User: A tryptophan on a strand is the most distinctive residue of this site on a phospholipase from the Terrabacteria group. What makes a nanobody better against it?

The target, possibly one domain of the enzyme: MAVVLDIGDGVGALVLYLPAAYRGREIEVSPVGDEGRRTHTGALERRTARGAFCAAVYPALAEGWWRIWGDDPALPSRALIESGAVSEVDWR

The starting nanobody: QVQLVESGGGLVQPGGRLRLSCAASGFKGSTYIMQWYRQSPGTERELVAAIAVRRGKGDYGDSVKGRFTISRDNAKTTVYLEMNSLKPEDTATYYCSAQTVRGQYWGRGTQVTVSS

Advisor: All structures and outcomes here come from computational prediction, and real binding may differ. Numbering is sequential along each chain, with no antibody scheme.

The nanobody's Ile33, Ala50, Ala52 and Asp59 gather around that target tryptophan, Trp65, while its CDR3 loop reaches target residues from Ala74 to Arg78, plus Val89 and Asp90. Each variant is compared with the parent sequence, the best design up to that point.

User: What happens with the nanobody's lysine 57 to arginine, arginine 102 to threonine and glutamine 104 to histidine?

Advisor: Predicted affinity falls, and no reliable complex emerges. In the parent, Lys57 rests on target Leu80, Arg102 forms a salt bridge with target Asp90, and Gln104 touches target Ala74. Threonine cannot make that salt bridge, though any of the substitutions could be responsible.

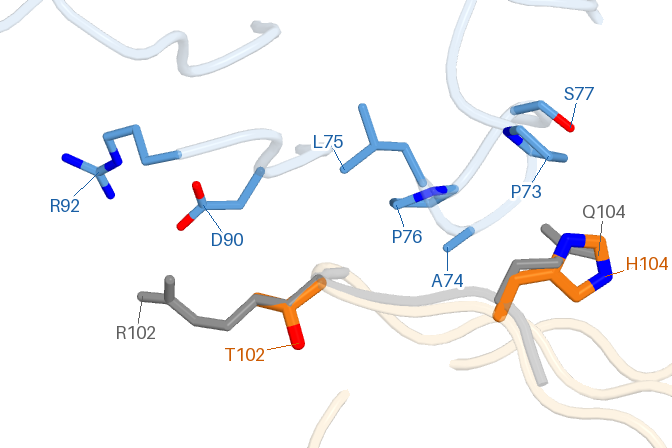
Glutamine 104 to histidine and arginine 102 to threonine near target Ala74 and Asp90, with old side chains gray, new ones orange and target residues blue. Here and below, any dashes link polar atoms that lie close in one sampled model; the description keeps to bonds found in a majority of the models.

User: And alanine 52 to tryptophan, in CDR2?

Advisor: This variant is a poorer predicted binder, with an uncertain pose. Ala52 sits against target Trp65, so a second bulky ring probably lacks room.

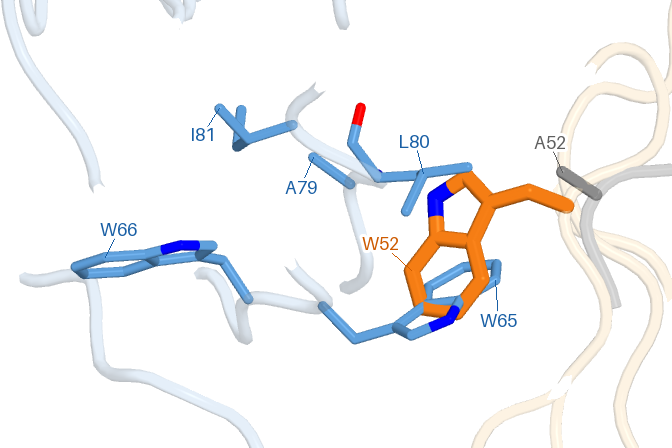
Alanine 52 to tryptophan, overlaid on the parent's pose near target Trp65 and Leu80.

User: What about isoleucine 33 to proline with valine 101 to aspartate?

Advisor: The pair is expected to hurt, and the nanobody has no dependable placement. Ile33 in CDR1 covers target Trp65, while Val101 in CDR3 lies on target Val89 and Asp90, hydrogen bonding backbone to backbone with the latter. Proline may distort CDR1, and aspartate may repel Asp90.

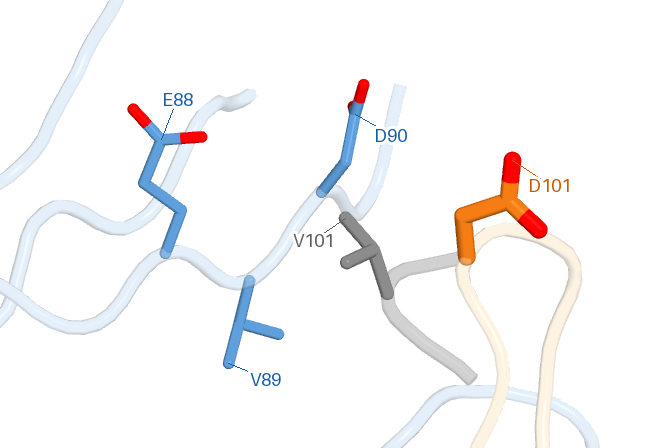
Valine 101 to aspartate, overlaid on the parent's pose beside target Val89 and Asp90.

User: Glutamine 99 to arginine and glycine 103 to glutamate, both in CDR3?

Advisor: Predicted affinity drops, with no trustworthy pose. Gln99 nestles against target Pro76 and Arg78 and hydrogen bonds to the backbone of Ser77 and Arg78, whereas Gly103 only grazes the target. Arginine beside Arg78 could be repelled, but the effects are not separated.

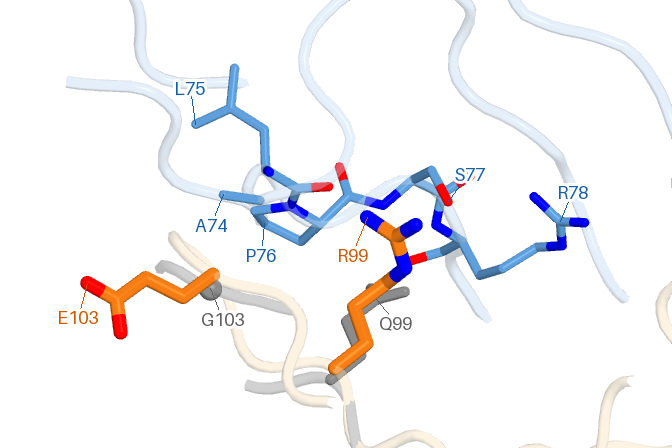
Glutamine 99 to arginine and glycine 103 to glutamate, overlaid on the parent's pose along target Ala74 to Arg78.

User: How does isoleucine 33 to alanine fare with valine 101 to glutamate?

Advisor: It is a poorer predicted binder, without a settled pose. Alanine offers target Trp65 less hydrophobic surface, and glutamate brings negative charge toward target Asp90. Either could matter.

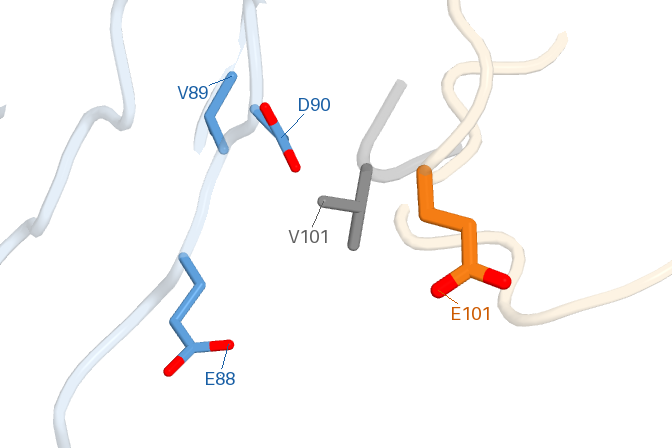
Valine 101 to glutamate, overlaid on the parent's pose near target Glu88 and Asp90.

User: Suppose valine 101 to alanine, arginine 102 to threonine and glutamine 104 to glutamate come together?

Advisor: They are expected to hurt, leaving the complex ill defined. Plausibly, the smaller side chain at 101 covers less of target Val89, while removing Arg102 sacrifices the salt bridge to target Asp90.

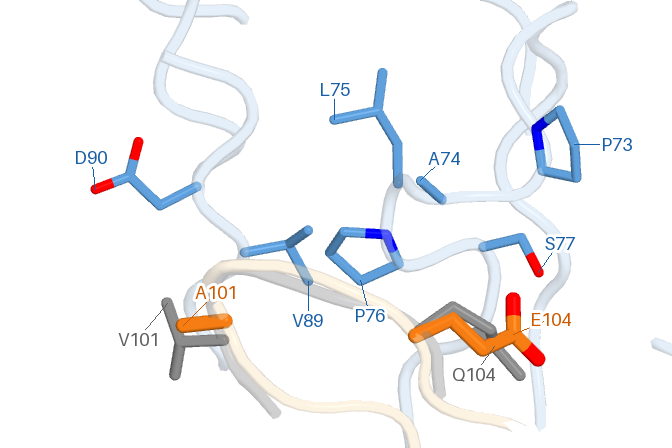
Glutamine 104 to glutamate and valine 101 to alanine, overlaid on the parent's pose near target Ala74 and Val89.

User: What of glycine 103 to isoleucine with glutamine 104 to alanine?

Advisor: Predicted affinity rises, and this becomes the parent sequence. Ile103 only brushes target Ala74 and Pro76, as glycine does. Ala104 keeps the packing and backbone hydrogen bond with Ala74, so these do not require glutamine. The unchanged contacts leave the gain unexplained, though replacing glycine may stiffen the loop.

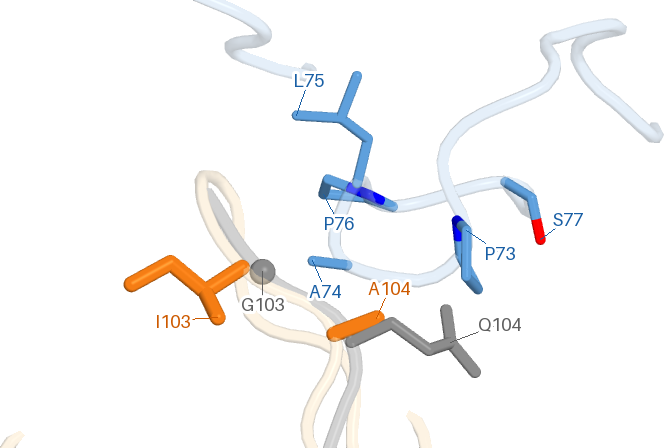
Glutamine 104 to alanine and glycine 103 to isoleucine beside target Ala74 and Pro76.

User: Then alanine 104 to phenylalanine?

Advisor: That is a much poorer predicted binder, with no reliable pose. Alanine fits against target Ala74, and a large, wholly nonpolar ring may sit badly enough there to disturb the backbone pairing.

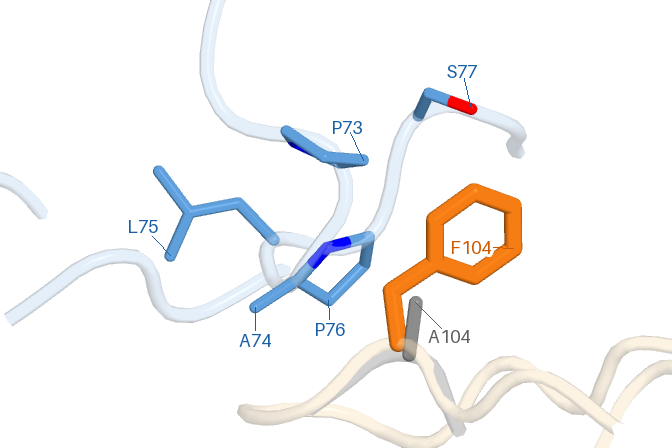
Alanine 104 to phenylalanine, overlaid on the parent's pose beside target Pro73 to Ser77.

User: Isoleucine 33 to phenylalanine, plus threonine 100 to glutamate?

Advisor: Predicted affinity falls sharply, and the placement becomes uncertain. Phenylalanine may fit target Trp65 less well than isoleucine does. Thr100 hardly reaches target Pro76, but a new charge there could also contribute.

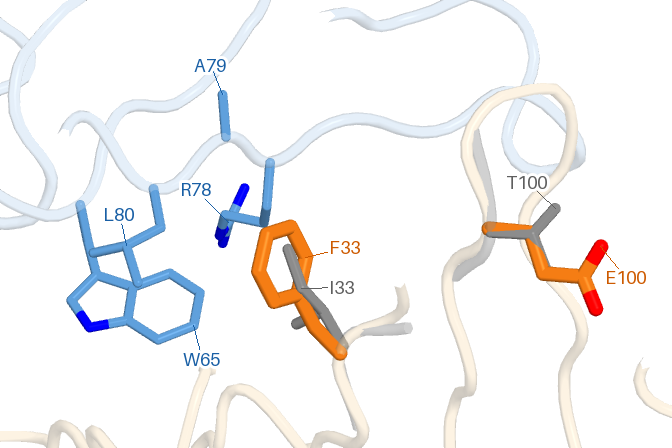
Isoleucine 33 to phenylalanine and threonine 100 to glutamate, shown with target Trp65 and Arg78.

User: What do alanine 52 to tyrosine, valine 101 to proline and arginine 102 to tyrosine do?

Advisor: They are expected to hurt badly, and no convincing complex forms. Tyr52 may crowd target Trp65, proline lacks the backbone NH that position 101 could offer target Asp90, and Tyr102 cannot form the salt bridge.

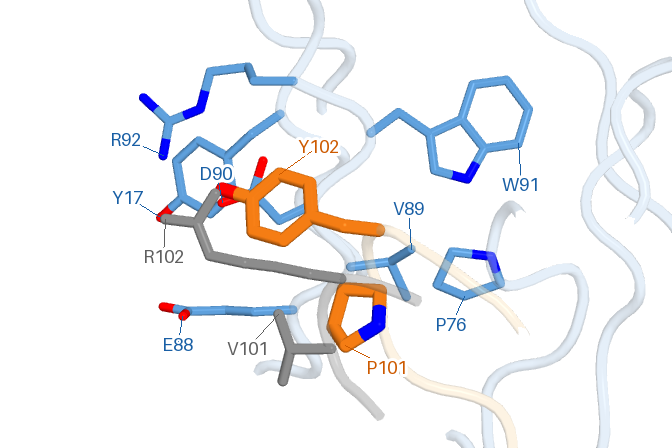
Valine 101 to proline and arginine 102 to tyrosine, overlaid on the parent's pose near target Val89, Asp90 and Arg92.

User: And isoleucine 33 to leucine with arginine 102 to glutamine?

Advisor: Predicted affinity declines, although the pose holds. Leu33 still lies on target Trp65. Gln102 touches target Asp90 with a hydrogen bond in place of the salt bridge, and no longer puts a like charge near target Arg92.

Elsewhere, the nanobody's Tyr37 and Leu47 gain packing on target Arg78 and Val32 respectively, while Ala104 loses its packing on target Ala74. The missing salt bridge is a plausible cause, but it is not isolated.

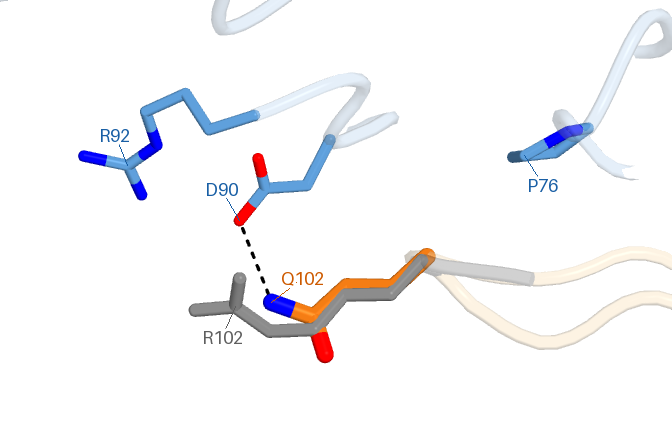
Arginine 102 to glutamine near target Asp90 and Arg92.

User: How about isoleucine 51 to leucine, arginine 102 to leucine and alanine 104 to glutamate?

Advisor: The variant is a far poorer predicted binder, lacking a credible pose. Ile51 only skims target Trp65. Leu102 gives target Asp90 no polar partner, and Glu104 places a charge by the nonpolar target Ala74, so either may be costly.

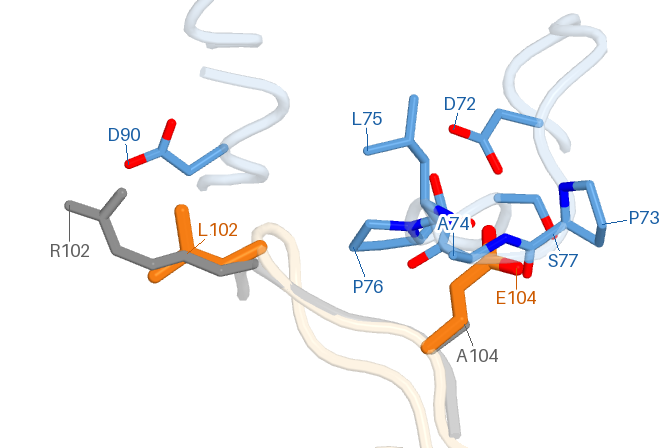
Arginine 102 to leucine and alanine 104 to glutamate, overlaid on the parent's pose near target Asp90 and Ala74.

User: Isoleucine 51 to threonine, aspartate 59 to asparagine and isoleucine 103 to tyrosine?

Advisor: Predicted affinity drops steeply, with no dependable pose. Asp59 rests on target Trp65, but the other two positions hardly meet the target. These contacts offer no clear explanation, though threonine might weaken the nanobody's own packing beneath CDR2.

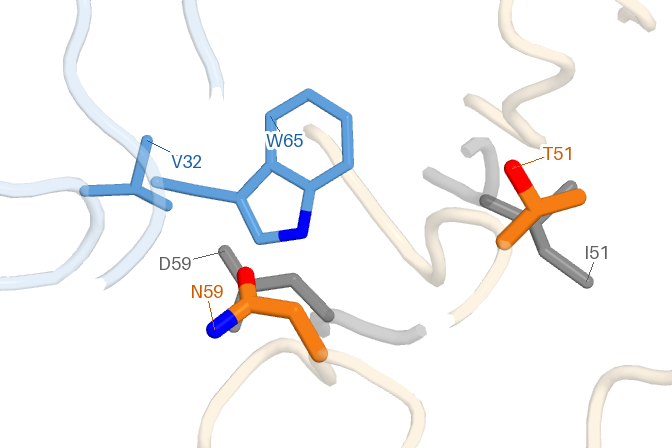
Aspartate 59 to asparagine and isoleucine 51 to threonine near target Val32 and Trp65.

User: What follows from lysine 57 to alanine, valine 101 to alanine and isoleucine 103 to glycine?

Advisor: Together they are expected to hurt greatly, and the pose is unresolved. They trim side chains facing target Leu80, Val89 and Pro76, respectively. Glycine at 103 is compatible with the starting pose, so suspicion leans toward the alanines.

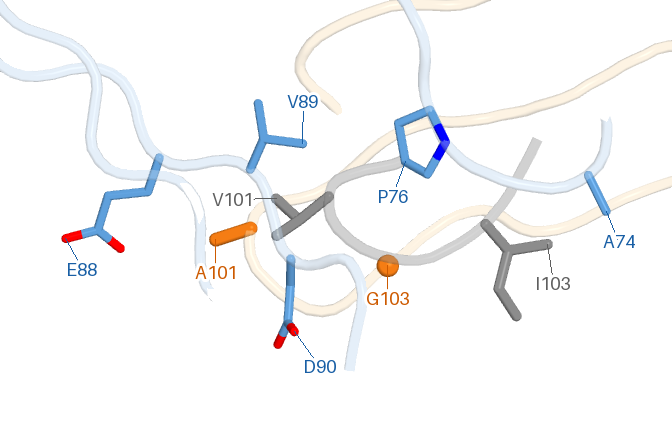
Valine 101 to alanine and isoleucine 103 to glycine near target Val89 and Pro76.

User: And glycine 58 to tyrosine with glutamine 99 to serine?

Advisor: This is a much poorer predicted binder, with no firm placement. Serine is probably too short to reproduce glutamine's hydrogen bonds to the target backbone at Ser77 and Arg78. Tyrosine also adds considerable bulk where Gly58 just grazes target Trp65.

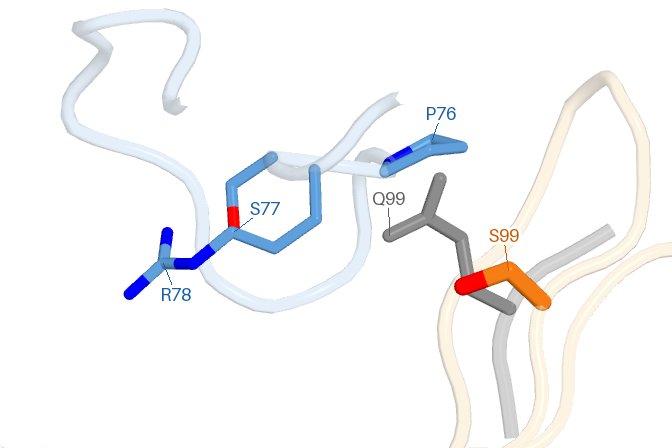
Glutamine 99 to serine beside target Pro76, Ser77 and Arg78.

User: Lysine 57 to glutamine with isoleucine 103 to tryptophan?

Advisor: Predicted affinity is essentially unchanged, so the parent sequence stays. Gln57 still rests on target Leu80, suggesting that this contact needs no charge. Trp103 now lies against target Ala74 and Leu75, so there is room for bulk, but the pair brings no net benefit.

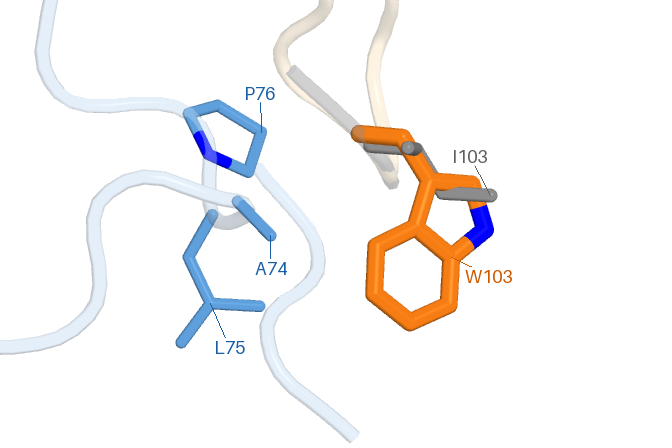
Isoleucine 103 to tryptophan beside target Ala74, Leu75 and Pro76.

User: What does tyrosine 32 to isoleucine do in CDR1?

Advisor: It makes a better predicted binder and is carried forward. Neither side chain has a persistent target contact, so the interface does not explain the gain. It might influence how the neighboring Ile33 is presented.

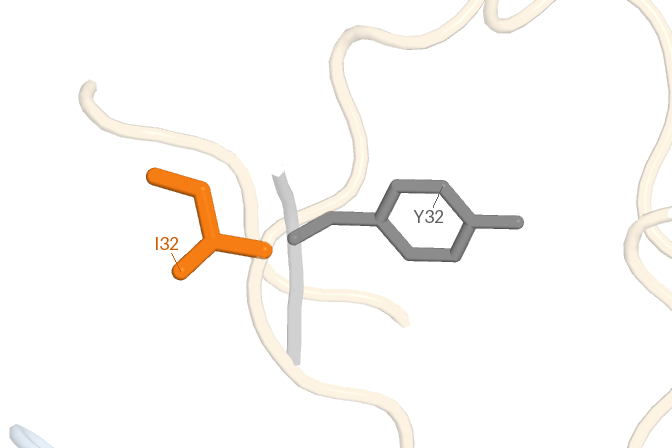
Tyrosine 32 to isoleucine, with no target residue close enough to be drawn.

User: How about glycine 29 to asparagine, arginine 55 to asparagine and glycine 58 to threonine?

Advisor: These are expected to help, and all join the parent sequence. Asn55 hydrogen bonds to target Glu82, while the nanobody's Arg54 takes over the salt bridge from Arg55. Thr58 gains a hydrogen bond from its backbone to target Trp65, and position 29 still has no steady contact. The CDR2 rearrangement may explain the gain, though no single substitution can be credited.

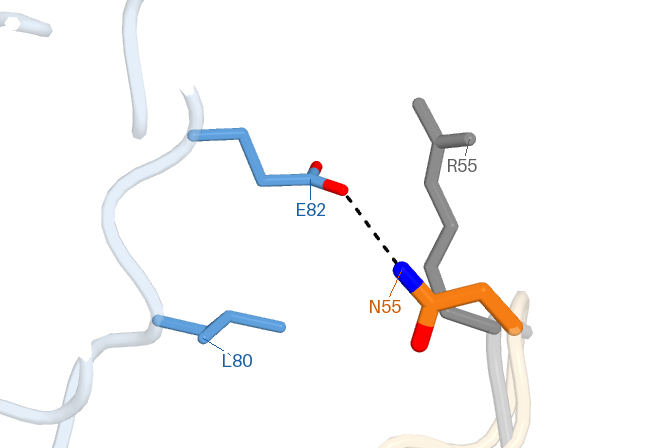
Arginine 55 to asparagine near target Leu80 and Glu82.

User: And lysine 57 to alanine, aspartate 59 to valine and alanine 104 to histidine?

Advisor: Predicted affinity rises, and this variant becomes the parent. Ala57 largely gives up target Leu80, but Val59 contacts both target Val32 and Trp65, a nonpolar patch that should suit valine better than aspartate. His104 keeps the contacts with target Ala74 and adds Leu75, while the nanobody's Gln35 gains a hydrogen bond to target Arg78.

Ala57 and His104 each appear in an earlier losing combination, so those losses do not rule them out. Histidine, smaller and more polar than phenylalanine, may fit position 104 more easily.

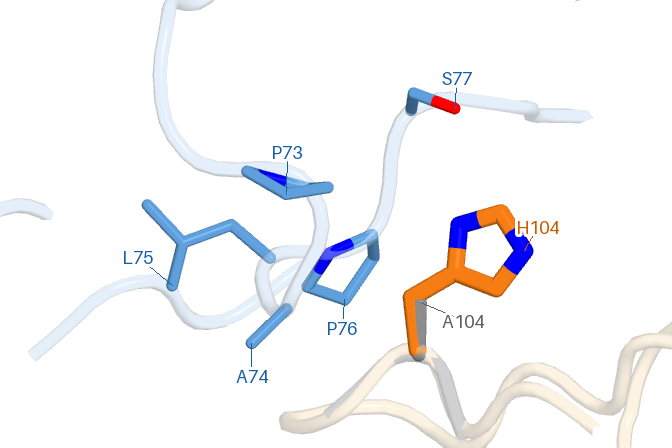
Alanine 104 to histidine beside target Ala74 and Leu75.

User: Which design comes out best, and what does this target want?

Advisor: That last variant is the best, a far better predicted binder than the start, with a confidently modelled interface.

Its sequence: QVQLVESGGGLVQPGGRLRLSCAASGFKNSTIIMQWYRQSPGTERELVAAIAVRNGATVYGDSVKGRFTISRDNAKTTVYLEMNSLKPEDTATYYCSAQTVRIHYWGRGTQVTVSS

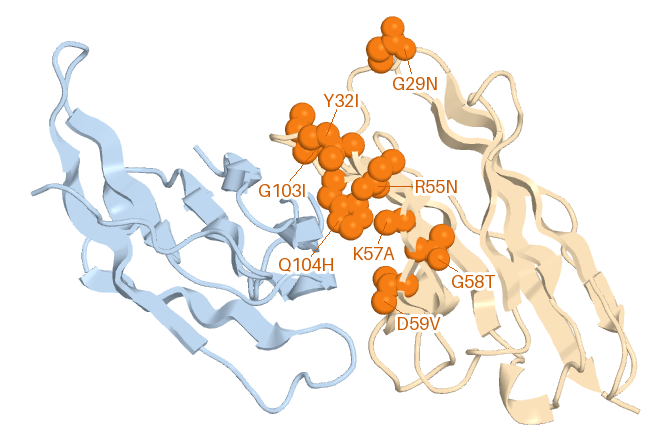
The final complex, with the target pale blue, the nanobody pale orange and side chains that differ from the start as orange spheres.

The predictions favor compact nonpolar side chains around target Trp65: Ile33, Ala50, Ala52 and Val59, with Thr58 adding a backbone hydrogen bond. Target Arg78 takes hydrogen bonds from the nanobody's Gln35, Tyr37 and, at its backbone, Gln99, with Ile33 and Leu47 packed alongside. The target's acids pair with arginines, Glu82 with Arg54, supported by Asn55, and Asp90 with Arg102. Val101 and His104 anchor CDR3 through backbone bonds to target Asp90 and Ala74, and framework Trp106 bonds to the backbone of target Pro73.

Positions 57 and 103 appear more forgiving, and isoleucine is favored over tyrosine at 32. The clearest things to avoid are tryptophan at 52 and phenylalanine at 104. Every variant replacing Ile33, Gln99, Val101 or Arg102 also has lower predicted affinity, so keeping them is favored, although that evidence comes only from combined substitutions.